# Substitutions in a minibinder against a nuclease domain protein

The target was the Phage-Barnase-EndoU-ColicinE5/D-RelE like nuclease 2 domain-containing protein.

Target sequence: METVRSKNDVQIRLPDERWLHIIESHTEMAGLYSDVLETVEDPDAIYEAESGELLATKEVQSDKYLVVVYKEVSREGGFVITAFLTRRSKQLERRSKIWARQR

Starting minibinder: NMSYEEIKRAFKANVRELRRQMAVNRRRIAAETGGPIPPETEFIPFSLYPPDLQRLKERLFRLYDMLVRAFAERARQQ

Predicted complex (target, then binder):
């Protein structure tokens, strides 16, 4: 099981069983395990969903974004819920942006 | 040789089976410890995996490696 630290310095876990479930739902994510963890650690932007989940995003190719959905649970830990690739950045823009990389 | 679609189908079927067997294993752990059923997000030590579950996990990671290679091969043929 690999972990990274979020922008809030929370340890975010990605257990093997969770990763395999993500690939079952999003087979295009096969082989992107390290990219998922790197996106949580070093995103371009972070959005917040209404239920309190966080979405770390990074542009990985022109008009292609890696989106990692994760949750920060109290007691200094959290976990990745799911991840996917999308070209639909406008759907992300409807959510509250809580962090963005400065240029 | 399995096609990309055959590998994907086998992978998904084995993920569903792993999830089923992990749920059974979580209930077994709770019964043996007298505690709550561990959630899917909790790390479970390898020593708490029965041998059949270990073998299923190994098979699934072999299918995962095949899926990664098949996806890369498909992309090169574009």
């Amino acid at each position: 099981m690999e972990t990274v630290r979020s922008k809030n310095d929370v340890q975010i876990r990605l257990p093997d069983e969770r990763w395999l479930h993500i690939i079952e739902s999003h087979t295009e994510m096969a082989g992107l395990y390290s990219d998922v963890l790197e996106t949580v650690e070093d995103p371009d932007a972070i959005y917040e969903a209404e239920s309190g989940e966080l979405l770390a995003t990074k542009e990985v190719q022109s008009d292609k974004y890696l989106v990692v959905v994760y949750k920060e649970v109290s007691r200094e830990g959290g976990f990745v819920i799911t991840a996917f690739l999308t070209r639909r950045s406008k759907q992300l823009e409807r959510r509250s942006k809580i962090w963005a990389r400065q240029r | 040789n399995m096609s990309y679609e055959e590998i994907k189908r086998a992978f998904k079927a084995n993920v569903r089976e792993l999830r089923r067997q992990m749920a059974v294993n979580r209930r077994r752990i709770a019964a043996e410890t007298g505690g709550p059923i561990p959630p899917e997000t909790e790390f479970i030590p390898f020593s708490l995996y029965p041998p059949d579950l270990q073998r299923l996990k190994e098979r699934l990671f072999r299918l995962y490696d095949m899926l990664v290679r098949a996806f890369a091969e498909r992309a090169r043929q574009q």

All structures and binding effects described here were computed, and would need confirmation by experiment.

## 1. Phe43→Glu

The predicted effect of Phe43→Glu on affinity was a large improvement over the starting design, which could not be placed reliably on the target. In the variant, Glu43 in the binder's loop rested against target Met1. It also lay near the like-charged target Asp16, so its contacts did not readily explain the gain. This variant became the incumbent.

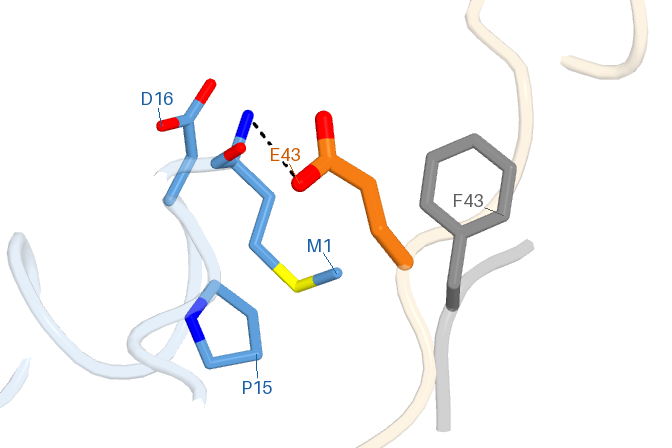
Phe43→Glu with target Met1, Pro15 and Asp16, showing the old side chain in gray, the new one in orange and target residues in blue. The close-ups each come from a single predicted structure, whose polar contacts are dashed; the text counts only contacts that most of the models share.

## 2. Met22→Arg

Against the target, the Met22→Arg variant was predicted to perform far worse than the incumbent. Both side chains, on the binder's first helix, lay against target Glu17. Elsewhere, binder Arg26 and Lys57 lost their salt bridges to target Glu17 and Asp16, respectively. New links from binder Arg19 to target Glu24 and binder Tyr49 to target Glu17 apparently did not compensate. An extra positive charge one turn from Arg26 may have disturbed the existing pairings, and Met22 was retained.

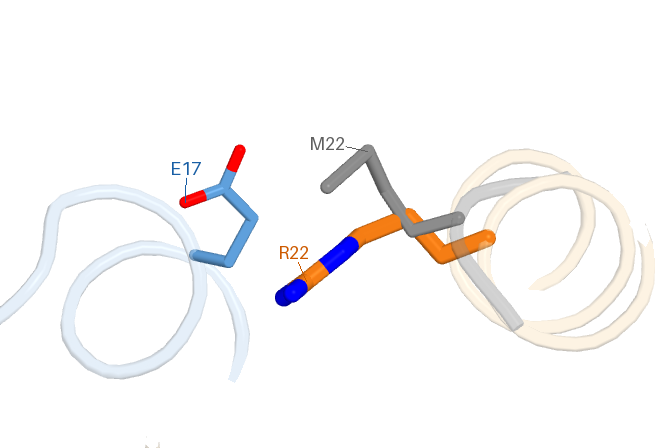
Met22→Arg beside target Glu17.

## 3. Lys57→Gln

The call for Lys57→Gln was that predicted binding went sharply down. Lys57, on the binder's second helix, had lain against target Asp16 and formed a salt bridge with it. With glutamine, no dependable binding arrangement emerged. A neutral amide cannot replace an ion pair, which suggested that the positive charge mattered. Lys57 stayed.

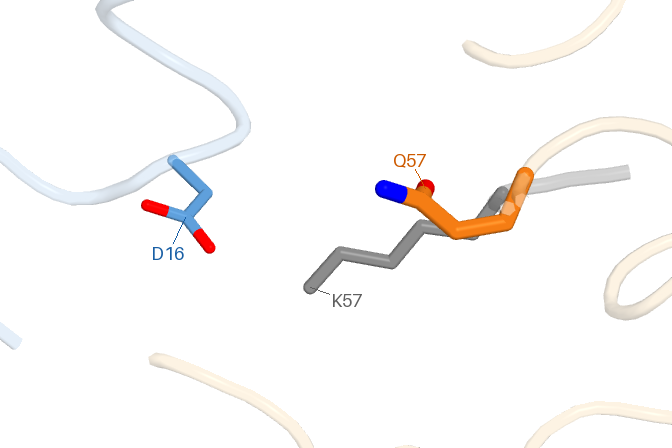
Lys57→Gln beside target Asp16.

## 4. Lys8→Gln

Applied to the incumbent, Lys8→Gln was modelled as roughly binding-neutral. On the first helix, lysine's contact with target Thr27 gave way to a hydrogen bond from glutamine, while binder Tyr64 gained contact with target Ile23. The uncharged threonine seemed to accept either polar partner. The substitution was not carried forward.

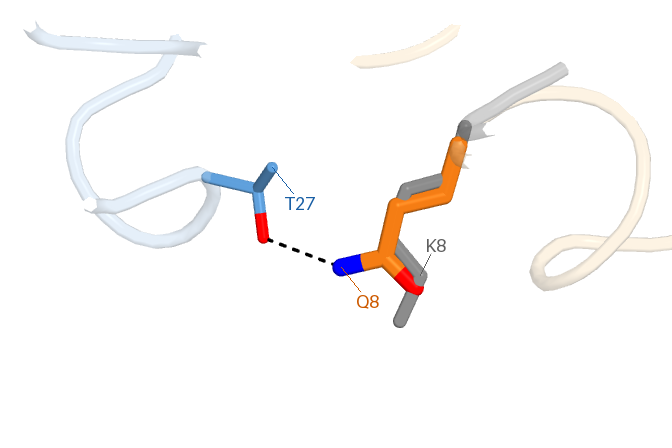
Lys8→Gln beside target Thr27.

## 5. Glu40→Met

The predicted effect of Glu40→Met on affinity was a decline from the incumbent. Glu40, in the binder's loop, had formed a salt bridge with target Arg18, which methionine only grazed. Binder Arg19 also lost its packing against target His21 and gained a salt bridge to target Glu24. The Arg18 pairing was probably worth more than relief from the like charge of nearby target Glu17. Glu40 was kept.

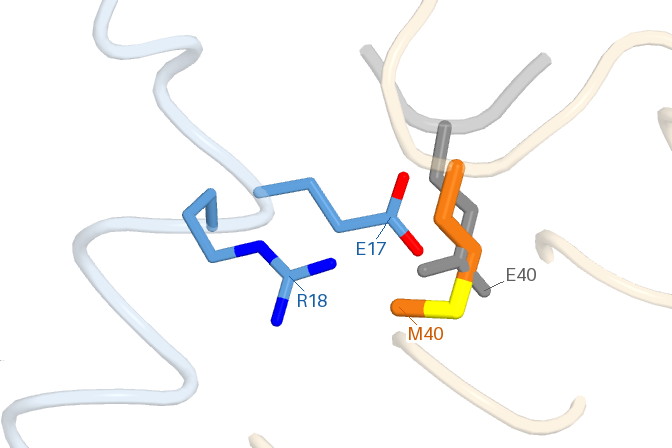
Glu40→Met with target Glu17 and Arg18.

## 6. Thr41→Ser

The Thr41→Ser variant was predicted to perform about on par with the incumbent. Both loop residues contacted target Phe79, and serine added a backbone hydrogen bond to target Arg13. Threonine's methyl group thus appeared dispensable against these target strands, although Thr41 remained in place.

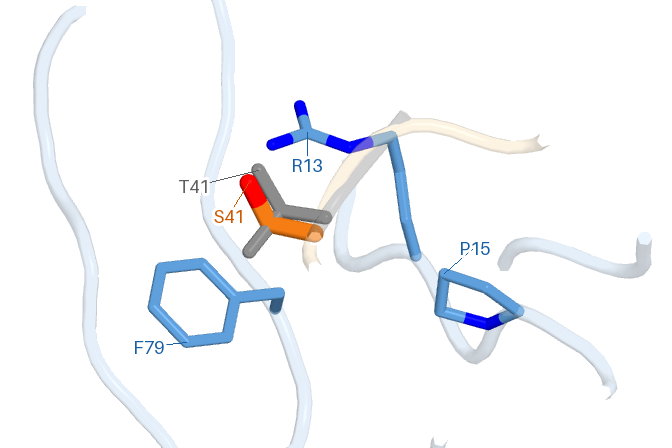
Thr41→Ser with target Arg13, Pro15 and Phe79.

## 7. Val68→Trp

For Val68→Trp, computed binding was down by a wide margin. Valine on the second helix had fitted against Ala30 and Gly31 in a target loop. Tryptophan kept only the Gly31 contact, and binder Tyr64 lost its packing against target Trp19. The indole was probably too bulky for such a close approach to the target backbone. Val68 was retained.

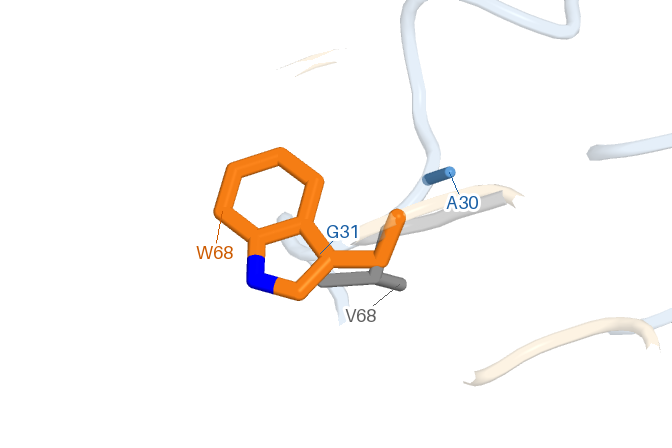
Val68→Trp with target Ala30 and Gly31.

## 8. Phe71→Pro

Applied to the incumbent, Phe71→Pro was predicted to be about binding-neutral. Phenylalanine, late in the second helix, had leaned on target Glu28, whereas proline made no consistent target contact. Binder Leu67 lost contact with target Ala30, and binder Tyr64 gained it with target Ile23. The aromatic ring seemed to add little, and proline may have been tolerated because it lay toward the helix end. The incumbent was unchanged.

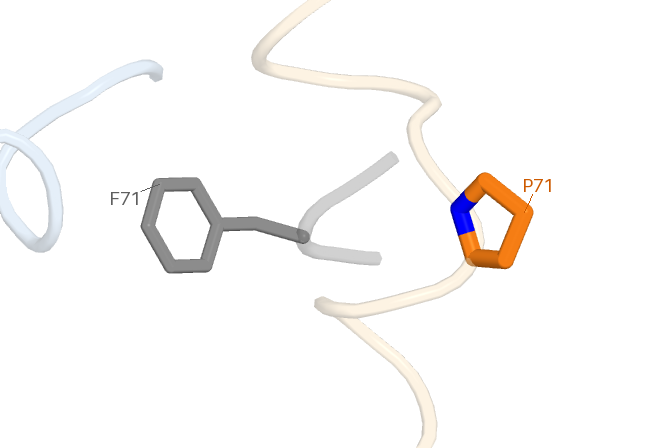
Phe71→Pro, with the old binder superimposed on the new pose.

## 9. Arg16→Tyr

Estimated affinity with Arg16→Tyr showed no real departure from the incumbent. Arginine on the first helix had formed a salt bridge with target Glu24, which tyrosine merely brushed. Binder Phe11, Glu43 and Tyr64 gained contacts with target Glu24, Asp16 and Ile23, respectively. Either the bridge contributed little or these contacts offset its loss. Arg16 stayed.

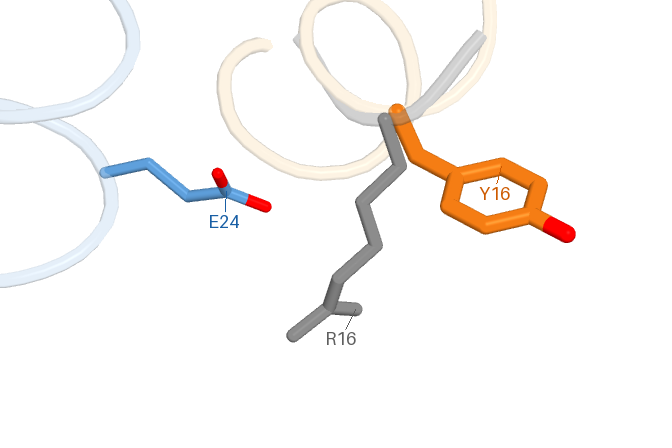
Arg16→Tyr beside target Glu24.

## 10. Phe61→Pro

The Phe61→Pro variant performed far worse than the incumbent in the predictions. Phenylalanine had rested against target Asp16 and Leu20, and with proline the binder had no reliable placement. Proline both removed a large hydrophobic surface and probably distorted the second helix, and the two effects could not be separated. Phe61 was kept.

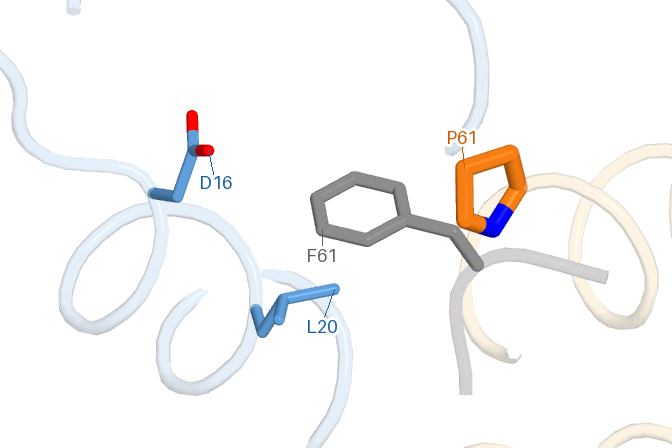
Phe61→Pro with target Asp16 and Leu20, the variant superimposed on the earlier design's pose.

## 11. Leu18→Phe

The call for Leu18→Phe was that predicted binding went up. Leucine on the first helix had scarcely reached target Leu20, whereas phenylalanine lay against both Leu20 and Glu17. The larger ring probably filled spare room along this target helix and buried more nonpolar surface. The variant, carrying Glu43 and Phe18, became the incumbent.

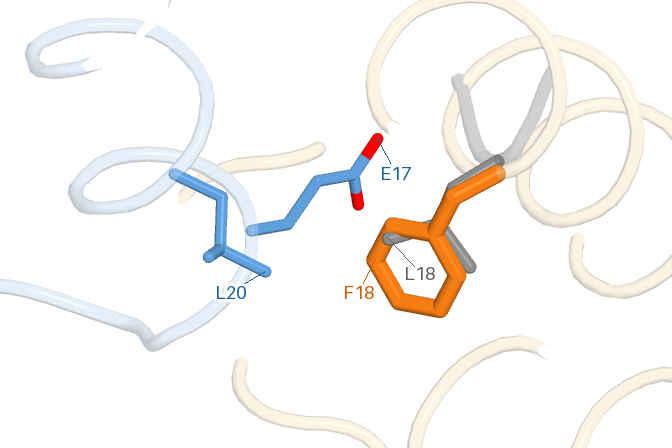
Leu18→Phe with target Glu17 and Leu20.

## 12. Phe71→Val

Applied to the incumbent, Phe71→Val was predicted to favor binding. Both residues contacted target Glu28, so the contacts alone did not explain the gain. Given that proline had lost this contact and brought no benefit, a compact side chain that still reached Glu28 may have fitted best. Val71 joined the incumbent.

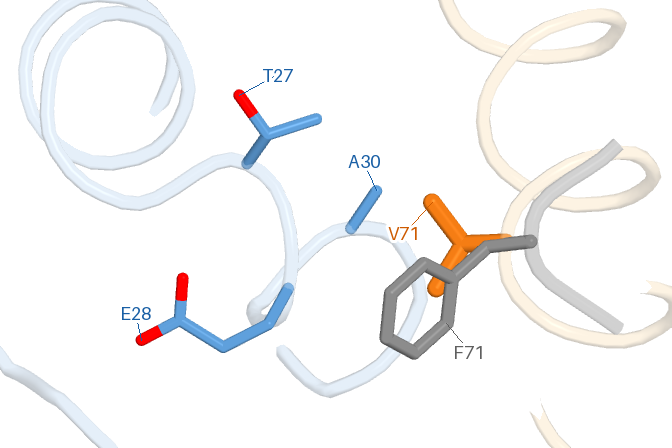
Phe71→Val with target Thr27, Glu28 and Ala30.

## 13. Glu42→Leu

Computed affinity with Glu42→Leu showed little departure from the incumbent. Glutamate in the binder's loop had only skimmed target Pro15, and leucine found no lasting partner. The added hydrophobic surface apparently went unused, and the substitution was not adopted.

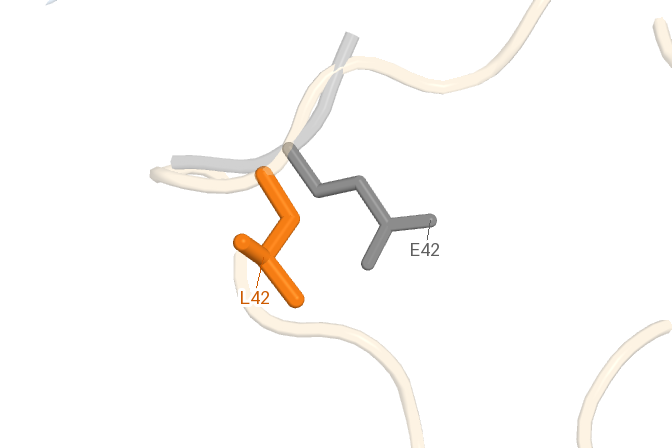
Glu42→Leu in the binder.

## 14. Leu67→Ile

Against the target, the Leu67→Ile variant was modelled as roughly level with the incumbent. Leucine on the second helix had touched target Thr27 and Ala30, while its isomer kept only Ala30. Binder Phe11 and Tyr64 gained contacts with target Glu24 and Ile23, respectively, perhaps balancing that loss. Leu67 was retained.

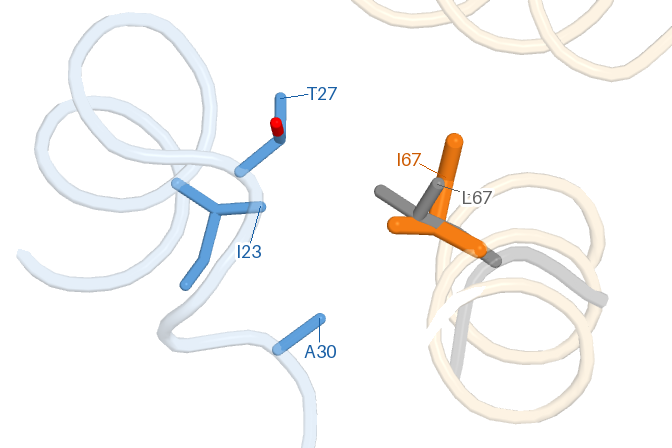
Leu67→Ile with target Ile23, Thr27 and Ala30.

## 15. Lys8→Gln

For Lys8→Gln, now alongside Phe18 and Val71, predicted binding was essentially flat. Glutamine preserved lysine's packing against target Thr27 and added a hydrogen bond to it. As in variant 4, that bond brought no clear advantage, possibly because it only replaced bonds to water. Lys8 stayed.

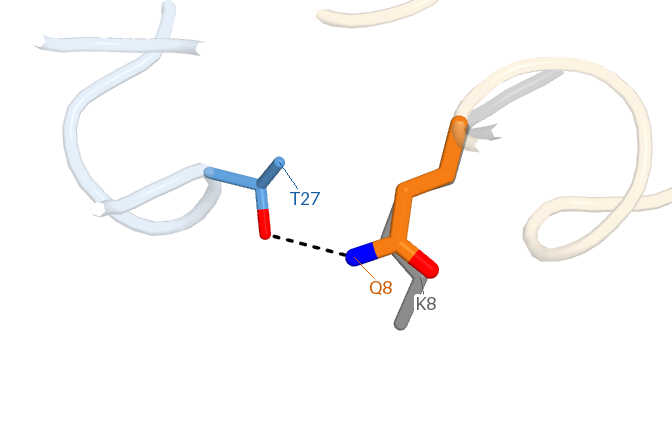
Lys8→Gln with target Thr27.

## 16. Glu42→Arg

Applied to the incumbent, Glu42→Arg was computed to be about binding-neutral. Arginine, like glutamate, made only glancing contact with target Pro15. Negative, nonpolar and positive side chains had all fared similarly, suggesting that this loop position lay at the margin of the interface. Glu42 was kept.

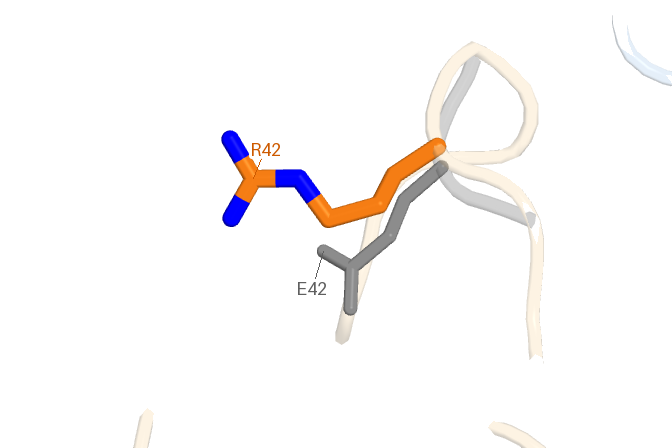
Glu42→Arg in the binder.

## The best design and what the predictions favored

The best design was variant 12, which combined Phe43→Glu, Leu18→Phe and Phe71→Val. It had a confidently modelled interface and was predicted to bind far better than the starting design.

Final sequence: NMSYEEIKRAFKANVREFRRQMAVNRRRIAAETGGPIPPETEEIPFSLYPPDLQRLKERLFRLYDMLVRAVAERARQQ

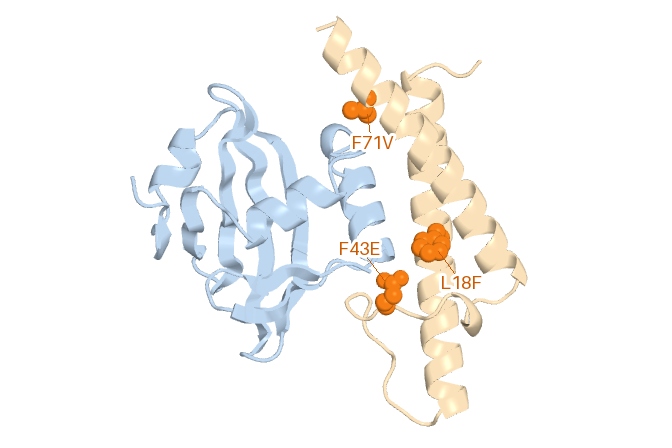
The whole final complex, with the target in pale blue, the binder in pale orange and side chains that differ from the start as orange spheres.

The predictions favored a hydrophobic patch around target Leu20, supplied by binder Phe11, Val15, Phe18, Leu60 and Phe61, with phenylalanine preferred to leucine at position 18. Near target Glu28, Ala30 and Gly31, they favored compact valines at binder positions 68 and 71. Neighboring binder Tyr64 hydrogen-bonded to target Trp19 and the Gly31 backbone, although it was never itself varied.

Charge pairs flanked this patch: binder Lys57 with target Asp16, binder Arg19 and Arg26 with target Glu17, and binder Glu40 with target Arg18. The variants supported a positive side chain at position 57, a negative one at 40, and glutamate over phenylalanine at 43. Binder positions 8, 16, 41, 42 and 67 tolerated the substitutions tried. The changes to avoid, according to the predictions, were loss of charge at 40 or 57, arginine at 22, a bulky ring at 68 and proline at 61.